The target is the cystatin kininogen-type domain of kininogen from Atlantic salmon (Salmo salar).

Target sequence: VESEDLKDPLTYSITRFNADSDSSHHFILNSVGFATRQVVAGFRYRLMFDMRKSNCSKADHKELNDECHPDPDVELAHCNSTVDVAPWRHETAEANVECAPGPLD

Starting antibody Fv, numbered sequentially along each chain: VH: EVQLVQSGAEVKKPGESLKISCKGSGYNLIISAIGWVRQMPGKGLEWMGDISLYKGQTYYSEKFKVQVTISADKSISTAYLQWSSLKASDTAMYYCARYIIPLSREFDYWGQGTLVTVSS VL: DIVMTQTPLSLSVTPGQPASISCRSSQSLVDKRGKNLLHWYLQKPGQSPQLLIYEASKRDEGVPDRFSGSGSGTDFTLKISRVEAEDVGVYYCMQTLGDPFTFGQGTKVEIK

Predicted structure:
């Protein structure tokens, strides 16, 4: 799986995490530990990555943007996500993300 | 913040072509889709279809699939709705609206609408 | 197509009194994550629709807490605890579970 192929599924996963998170700040990608792509009825990505707290508060920034950088107060989360993509229909464009505090193993 | 600005009102005759636009700002292109919603005079809302801005992937309501073309130019964050041959029954207000692809697909931001009037 | 049925289609309310709008779908709107993909919009006279409630019960940012949504599966309700003059307009439910996305017929709310 090439890094360009991961841009969409990683961005979807990060968007889902930040939407579901109780944190006052948006998190951004820190590193990718593992990624696979499986052909099913479409594509299924399985991703393992960690994220870090950014300096963008949700109060001041409705969405992440390129100006969001790592916060000096380091806070990490490690995540597993499954992203199903069916480019011929949109009812199955889903990201299921499960995270816990701390860096990747 | 996210803003969607649509092209101005149009007065057309049956058989003419038309392309209306929806220019967005303040959103992430990778996660954003723009949908088109029709409202005929005095009637409710109808979803026509949508397009993912980054990938250009389109989805159409079967009702509208052969009647209109939805496209986008991601370099200027703009989606389009296009007819090759307008009919009087195309007279309506047309809205564009944004949803976030991996979430629940509610339209969280709407354009101001483009009134299209088709009469002989 | 998933059919969305709203009742009532018209509602006349004394200012300060509650209002309730029902939306019923022809099939369950619960997705694989257990979320109800049912959303509520208000279209004020002469304006674009605006989001009020998403995922059946979540208020959009800036929406007053007098608006609340409830329900699951096929039966959903929008409640306004105290109707104000600015709440006049047409309320629509919409589902985004299936293709095509579909709206209810609308409920016109007026002040009497």
């Amino acid at each position: 799986v090439e890094s360009e192929d991961l841009k969409d599924p990683l961005t979807y996963s990060i968007t889902r995490f930040n939407a579901d998170s109780d944190s006052s700040h948006h998190f951004i990608l820190n590193s990718v530990g593992f990624a696979t792509r499986q052909v099913v009825a479409g594509f299924r990505y399985r991703l393992m990555f960690d994220m870090r707290k950014s300096n963008c508060s949700k109060a001041d920034h409705k969405e992440l943007n390129d100006e969001c950088h790592p916060d000096p107060d380091v806070e990490l989360a490690h995540c597993n996500s499954t992203v199903d993509v069916a480019p011929w229909r949109h009812e199955t464009a889903e990201a299921n993300v499960e995270c816990a505090p701390g860096p990747l193993d | 913040e996210v803003q969607l600005v649509q092209s101005g009102a149009e007065v057309k005759k049956p058989g003419e072509s038309l392309k209306i636009s929806c220019k967005g700002s303040g959103y992430n292109l990778i996660i954003s889709a723009i949908g088109w919603v029709r409202q005929m005079p005095g009637k409710g809302l109808e979803w026509m279809g949508d397009i993912s801005l980054y990938k250009g992937q389109t989805y159409y309501s079967e009702k509208f699939k052969v009647q209109v073309t939805i496209s986008a130019d991601k370099s200027i964050s703009t989606a389009y709705l296009q007819w090759s041959s307008l009919k009087a029954s195309d007279t309506a207000m047309y809205y564009c609206a944004r949803y976030i692809i991996p979430l629940s697909r509610e339209f969280d931001y709407w354009g101001q609408g483009t009134l299209v009037t088709v009469s002989s | 197509d998933i059919v969305m049925t709203q009742t009532p289609l018209s509602l006349s309310v004394t200012p300060g009194q509650p209002a309730s709008i029902s939306c019923r779908s022809s099939q369950s709107l619960v997705d694989k994550r257990g979320k109800n993909l049912l959303h509520w919009y208000l279209q004020k006279p002469g304006q674009s629709p605006q989001l009020l409630i998403y995922e059946a019960s979540k208020r959009d940012e800036g929406v007053p807490d007098r608006f609340s949504g409830s329900g699951s599966g096929t039966d959903f309700t929008l409640k306004i605890s105290r109707v104000e003059a600015e709440d006049v307009g047409v309320y629509y439910c919409m589902q985004t579970l299936g293709d095509p996305f579909t709206f209810g017929q609308g409920t016109k709310v007026e002040i009497k």

All structures described here are computational predictions, and each outcome is a computed assessment of their interface rather than a measurement.

The first step makes the substitution VH I31V in CDR-H1, where the isoleucine rests against Tyr12 and Thr15 of the target helix. Predicted affinity is essentially unchanged, and the starting design remains the parent sequence, the one on which the next step builds. The valine keeps the contact with target Tyr12 and touches Thr11 in place of Thr15, which suggests that a slightly smaller branched side chain serves about equally well.

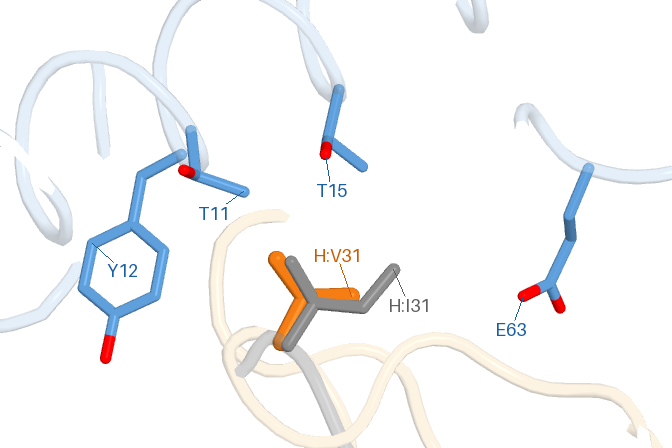
VH I31V beside target Thr11, Tyr12, Thr15 and Glu63, with the old side chain in gray, the new one in orange and target residues in blue. Dashes in these pictures mark polar contacts in a single prediction; some don't hold up in repeat predictions, and the text doesn't count them.

In CDR-H3, VH L103N replaces a leucine that lies across target Thr15, Arg16 and Ala19. The variant ranks worse and is set aside. The asparagine still touches target Arg16 and forms a hydrogen bond to the backbone of Ala95, but it leaves Thr15 and Ala19. The new polar bond probably does not repay the lost nonpolar packing along the helix.

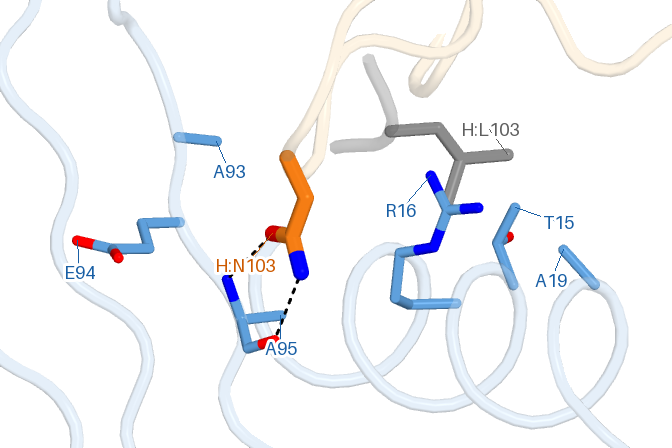
VH L103N with target Thr15, Arg16, Ala19, Ala93, Glu94 and Ala95.

The next step combines VH N28T/Q57D/P102V with VL K35R. Beforehand, VH Asn28 makes a backbone hydrogen bond to target Glu63, and VH Gln57 packs against target Pro87 and bonds to its backbone. VH Pro102 touches target Tyr12 and Thr15 and makes a backbone hydrogen bond to Arg16, while VL Lys35 has no stable partner. Predicted affinity increases, and all four substitutions enter the parent sequence.

VH Thr28 adds a hydrogen bond to target Glu63, and VH Val102 retains the proline's contacts while reaching Glu94 and Ala95 on the target strand. VH Asp57, however, only grazes target Pro87, and VL Arg35 sits near the like charge of target Arg16. The added bonding and packing plausibly outweigh these costs, although no single substitution can be credited.

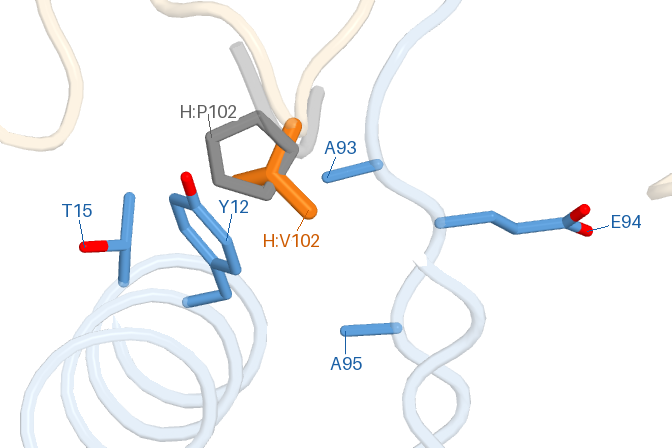
VH P102V with target Tyr12, Thr15, Ala93, Glu94 and Ala95.

VH I31Y/Y109E is then paired with VL N36S/L97R. In the parent sequence, VH Ile31 contacts target Tyr12 and Thr15, VH Tyr109 contacts target Lys62, and neither VL residue engages the target consistently. Computed binding goes down sharply, and the set is discarded. The complex cannot be modelled with confidence, so neither new contacts nor individual effects can be identified.

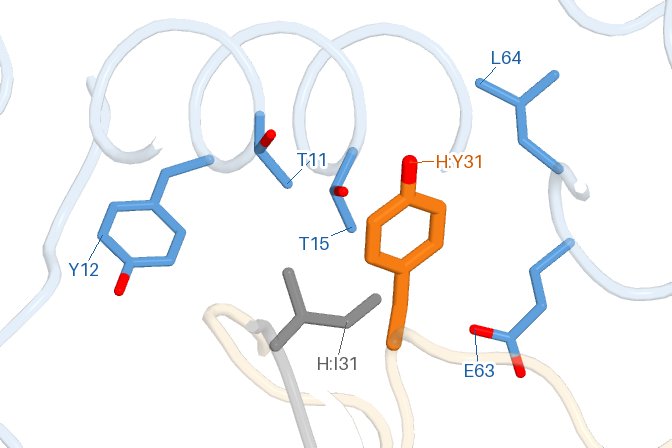
VH I31Y with target Thr11, Tyr12, Thr15, Glu63 and Leu64.

The following step makes VH I31Y alone, again replacing the isoleucine against target Tyr12 and Thr15. It is predicted to be very harmful and is not kept. No reliable binding arrangement emerges, so this substitution is enough to produce a loss like the preceding one. Because valine is tolerated here, the likely problem is that an aromatic ring is too large for the space beside the helix.

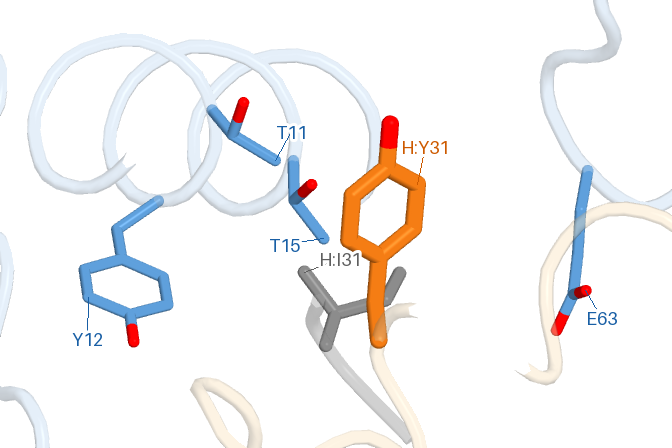
VH I31Y with target Thr11, Tyr12, Thr15 and Glu63.

VH V102F changes the CDR-H3 valine that lies between target Tyr12 and Thr15 on the helix and Glu94 and Ala95 on the strand. The design ranks far worse, leaving the parent sequence unchanged. Its placement on the target is uncertain, but a site that accepts proline and valine may simply lack room for a phenyl ring.

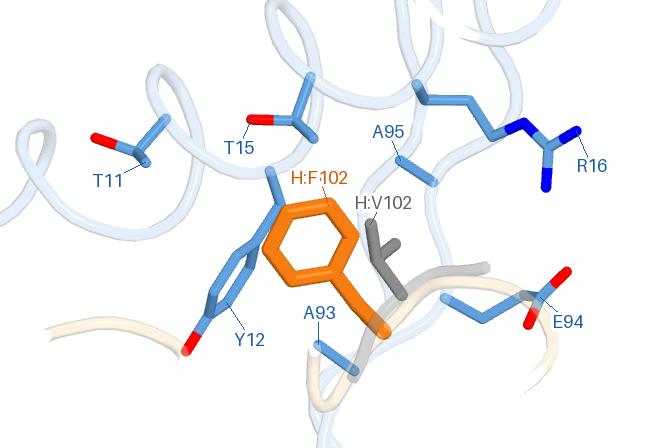
VH V102F among target Thr11, Tyr12, Thr15, Arg16 and Ala93 to Ala95.

In CDR-H2, VH K55Y exchanges a lysine that forms a salt bridge with target Asp8. Computed binding goes up, and the tyrosine is carried forward. It engages target Asp8 through a hydrogen bond and also packs against Val85, Pro87 and Thr92. Elsewhere, VH Ile30 gains a backbone hydrogen bond to target Tyr12. Tyrosine probably suits the site because it preserves a polar link to the helix while covering a largely nonpolar patch that the lysine leaves unused.

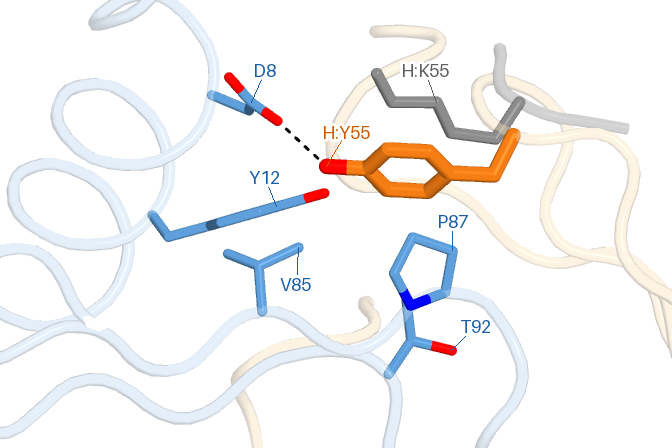
VH K55Y with target Asp8, Tyr12, Val85, Pro87 and Thr92.

VL F101W alters the CDR-L3 phenylalanine that rests against target His90. The substitution is predicted to be helpful and joins the parent sequence. The tryptophan has the same partner, while VH Ile101 gains contact with target Tyr12, and VH Tyr59 and VH Arg105 lose hydrogen bonds to the backbone of the target loop. The broader ring may cover the histidine more fully, although the contacts alone do not establish this.

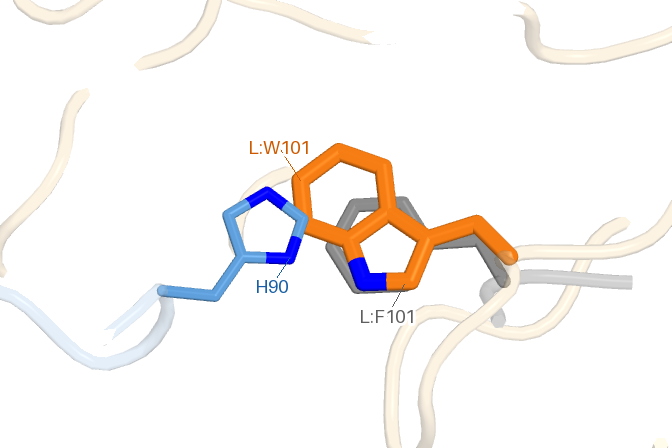
VL F101W beside target His90.

VH Y27N replaces a CDR-H1 tyrosine that makes only glancing contact with target Glu63. Predicted affinity decreases, so the tyrosine stays. The asparagine is equally peripheral, and contacts elsewhere show both gains and losses that do not clearly explain the result. One possibility is that the ring supports the shape of its own loop.

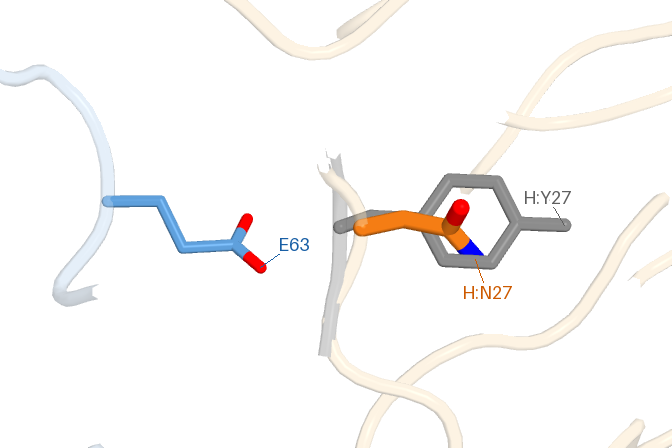
VH Y27N beside target Glu63.

With VH V102Y, the substitution falls on the valine that now touches target Tyr12, Thr15 and Ala93 to Ala95, with a backbone hydrogen bond to Arg16. There is a large decrease in predicted affinity, and the valine is retained. The model offers no dependable contacts, but the agreement with phenylalanine supports a size limit between helix and strand.

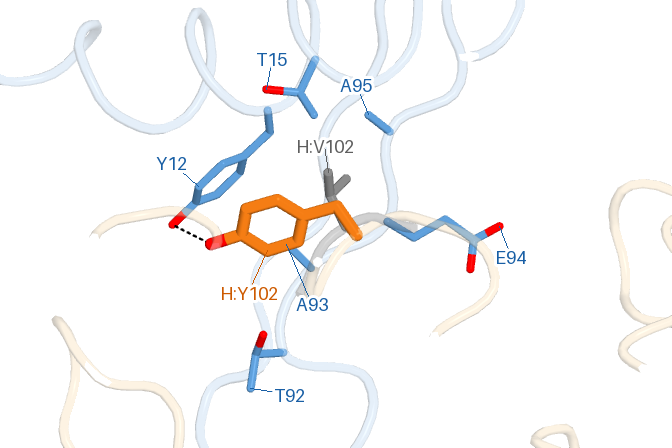
VH V102Y with target Tyr12, Thr15 and Thr92 to Ala95.

At the base of CDR-H3, VH R98K replaces an arginine that forms a salt bridge with target Glu63. The change is predicted to be harmless but brings no clear gain, and the parent sequence keeps arginine. Lysine forms the same salt bridge, while other contacts around target Glu63 rearrange. This suggests that either positively charged side chain can fill the role.

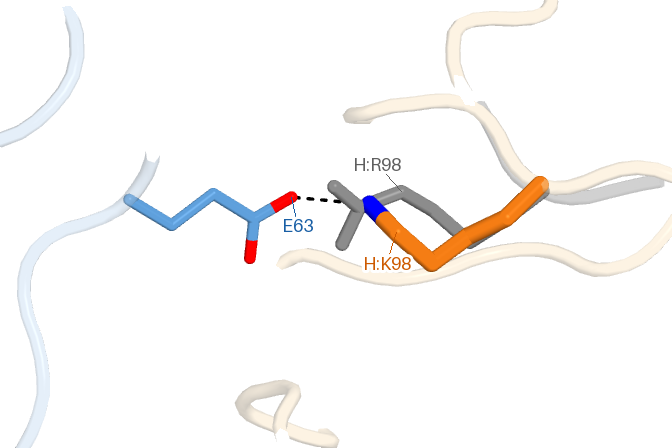
VH R98K beside target Glu63.

Another step joins VH I30M/Y54V/I101F to VL D99H. VH Ile30 lies along target Lys7, Asp8, Thr11 and Tyr12, and VH Tyr54 touches target Asp8. VH Ile101 contacts target Tyr12, Thr92 and Ala93, while VL Asp99 hydrogen-bonds to target His90. The combination ranks far worse and is dropped. No trustworthy structure is obtained. Crowding by the phenylalanine and loss of the aspartate's bond are both plausible causes, but the four effects cannot be separated.

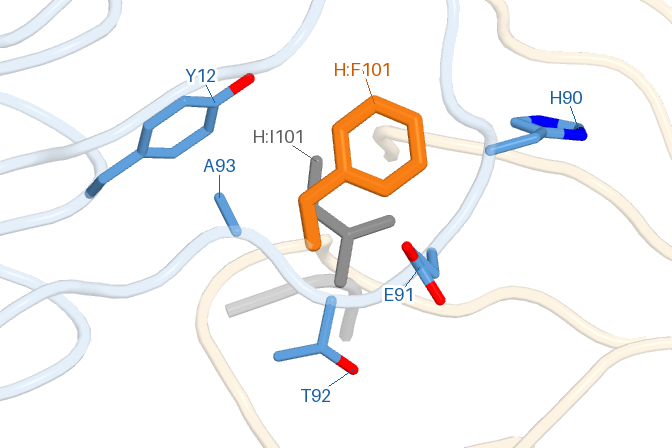
VH I101F with target Tyr12 and His90 to Ala93.

VH R105Y changes a CDR-H3 arginine that only brushes target His90 and Glu91. Computed binding goes down steeply, and the substitution is rejected. The antibody can no longer be placed with confidence, a result that such light contacts do not explain. The arginine may contribute by shaping CDR-H3 or by offering positive charge near target Glu91.

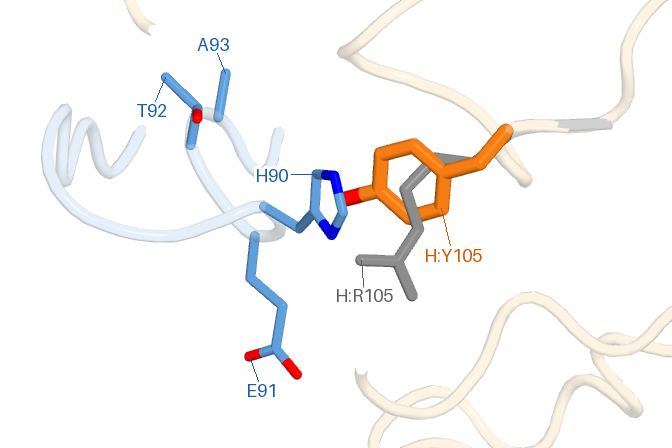
VH R105Y with target His90, Glu91, Thr92 and Ala93.

VH T28N/V102F is next combined with VL R33K/W101F. In the parent sequence, VH Thr28 bonds to target Glu63, and VH Val102 spans the target helix and strand. VL Arg33 hydrogen-bonds to target Asn96 close to Arg16, and VL Trp101 lies against target His90. Together the substitutions are predicted to be very harmful, and none is adopted. The binding geometry is unresolved. VH V102F could account for the loss, since it causes a large one alone in an earlier parent sequence, so little can be inferred about the others.

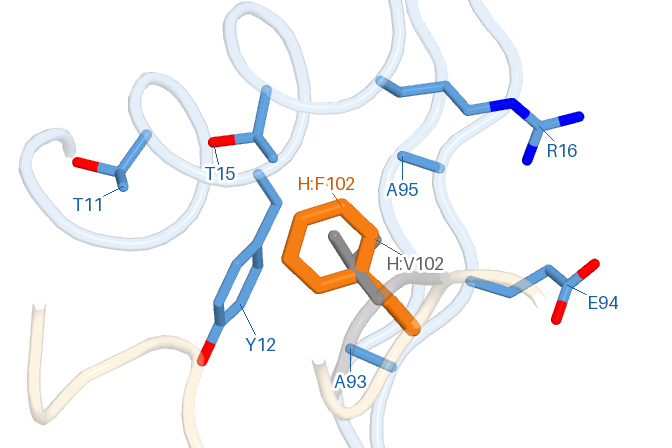
VH V102F with target Thr11, Tyr12, Thr15, Arg16 and Ala93 to Ala95.

VH Y55L replaces the tyrosine that now hydrogen-bonds to target Asp8 and Tyr12 and covers Val85, Pro87 and Thr92. Predicted affinity decreases, and tyrosine remains in place. The leucine makes only faint contact with target Asp8, Tyr12 and Thr92. Nonpolar character alone thus seems insufficient, probably because leucine has neither the reach of the ring nor a group that can bond to the helix.

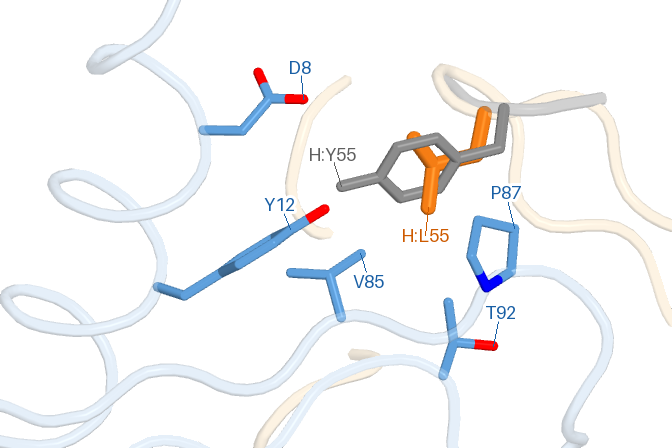
VH Y55L with target Asp8, Tyr12, Val85, Pro87 and Thr92.

VH Y55F/D57Q/L103R with VL R33K changes the same tyrosine and three other interface residues. VH Asp57 touches target Pro87, VH Leu103 covers target Thr15, Arg16 and Ala19, and VL Arg33 bonds to target Asn96. This variant ranks far worse and is not carried forward.

VH Phe55 preserves the ring's packing but loses its hydrogen bonds, and VH Gln57 touches target Pro87 and Trp88. VH Arg103 retains only target Ala19, while VL Lys33 scarcely reaches target Ala95 and Asn96. Lost hydrogen bonds and reduced helix packing probably both contribute, in unknown proportions.

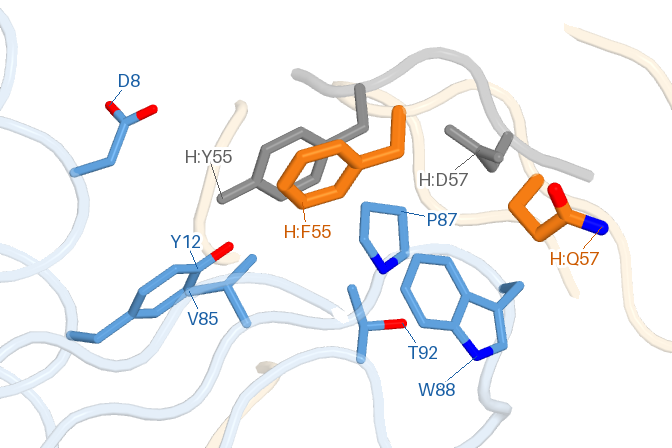
VH Y55F/D57Q with target Asp8, Tyr12, Val85, Pro87, Trp88 and Thr92.

In CDR-L1, VL R35W replaces the arginine that sits near the positive charge of target Arg16. Computed binding goes down, and the parent sequence stands. The tryptophan packs against target Arg16, but VH Ile30 loses contact with target Lys7 and Tyr12, and VH Tyr54 with target Asp8. The bulky ring may shift the antibody along the helix at a cost greater than the benefit of removing the repulsion.

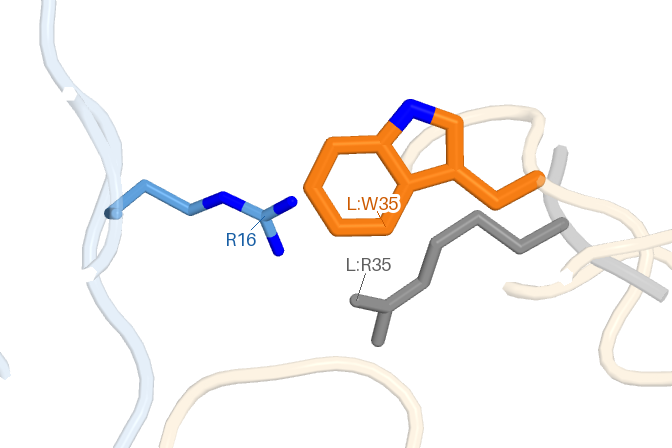
VL R35W beside target Arg16.

The best design overall carries VH N28T/K55Y/Q57D/P102V and VL K35R/F101W. It ranks far better than the starting design, and its interface is predicted with confidence.

Final sequence: VH: EVQLVQSGAEVKKPGESLKISCKGSGYTLIISAIGWVRQMPGKGLEWMGDISLYYGDTYYSEKFKVQVTISADKSISTAYLQWSSLKASDTAMYYCARYIIVLSREFDYWGQGTLVTVSS VL: DIVMTQTPLSLSVTPGQPASISCRSSQSLVDKRGRNLLHWYLQKPGQSPQLLIYEASKRDEGVPDRFSGSGSGTDFTLKISRVEAEDVGVYYCMQTLGDPWTFGQGTKVEIK

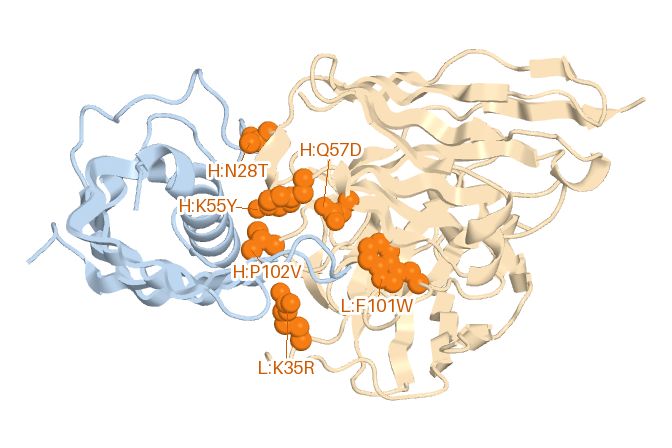
The whole final complex, with the target in pale blue, the antibody in pale orange and side chains that differ from the start as orange spheres.

The predictions favor a binder that spans the target helix from Lys7 to Ala19 and the neighboring segment from Val85 to Asn96. Along the helix they favor compact aliphatic side chains: isoleucine or valine at VH 31, valine at VH 102 and leucine at VH 103, alongside the packing of VH Ile30 and VH Ile101. Large rings are favored at VH 55, where tyrosine bonds to target Asp8 and Tyr12 while covering Val85, Pro87 and Thr92, and at VL 101, where tryptophan meets target His90. In the final model, that histidine also hydrogen-bonds to VH Asp50, VH Tyr99 and VL Asp99. Target Glu63 pairs with a positive residue at VH 98, either arginine or lysine, and target Lys62 pairs with VL Asp60.

The predictions argue most strongly against aromatic rings at VH 31 and VH 102 and tyrosine in place of VH Arg105. They also disfavor asparagine at VH 27 or VH 103, leucine at VH 55 and tryptophan at VL 35. Added bulk appears useful only where the target leaves room for it, and a residue with little direct contact cannot be assumed free to change.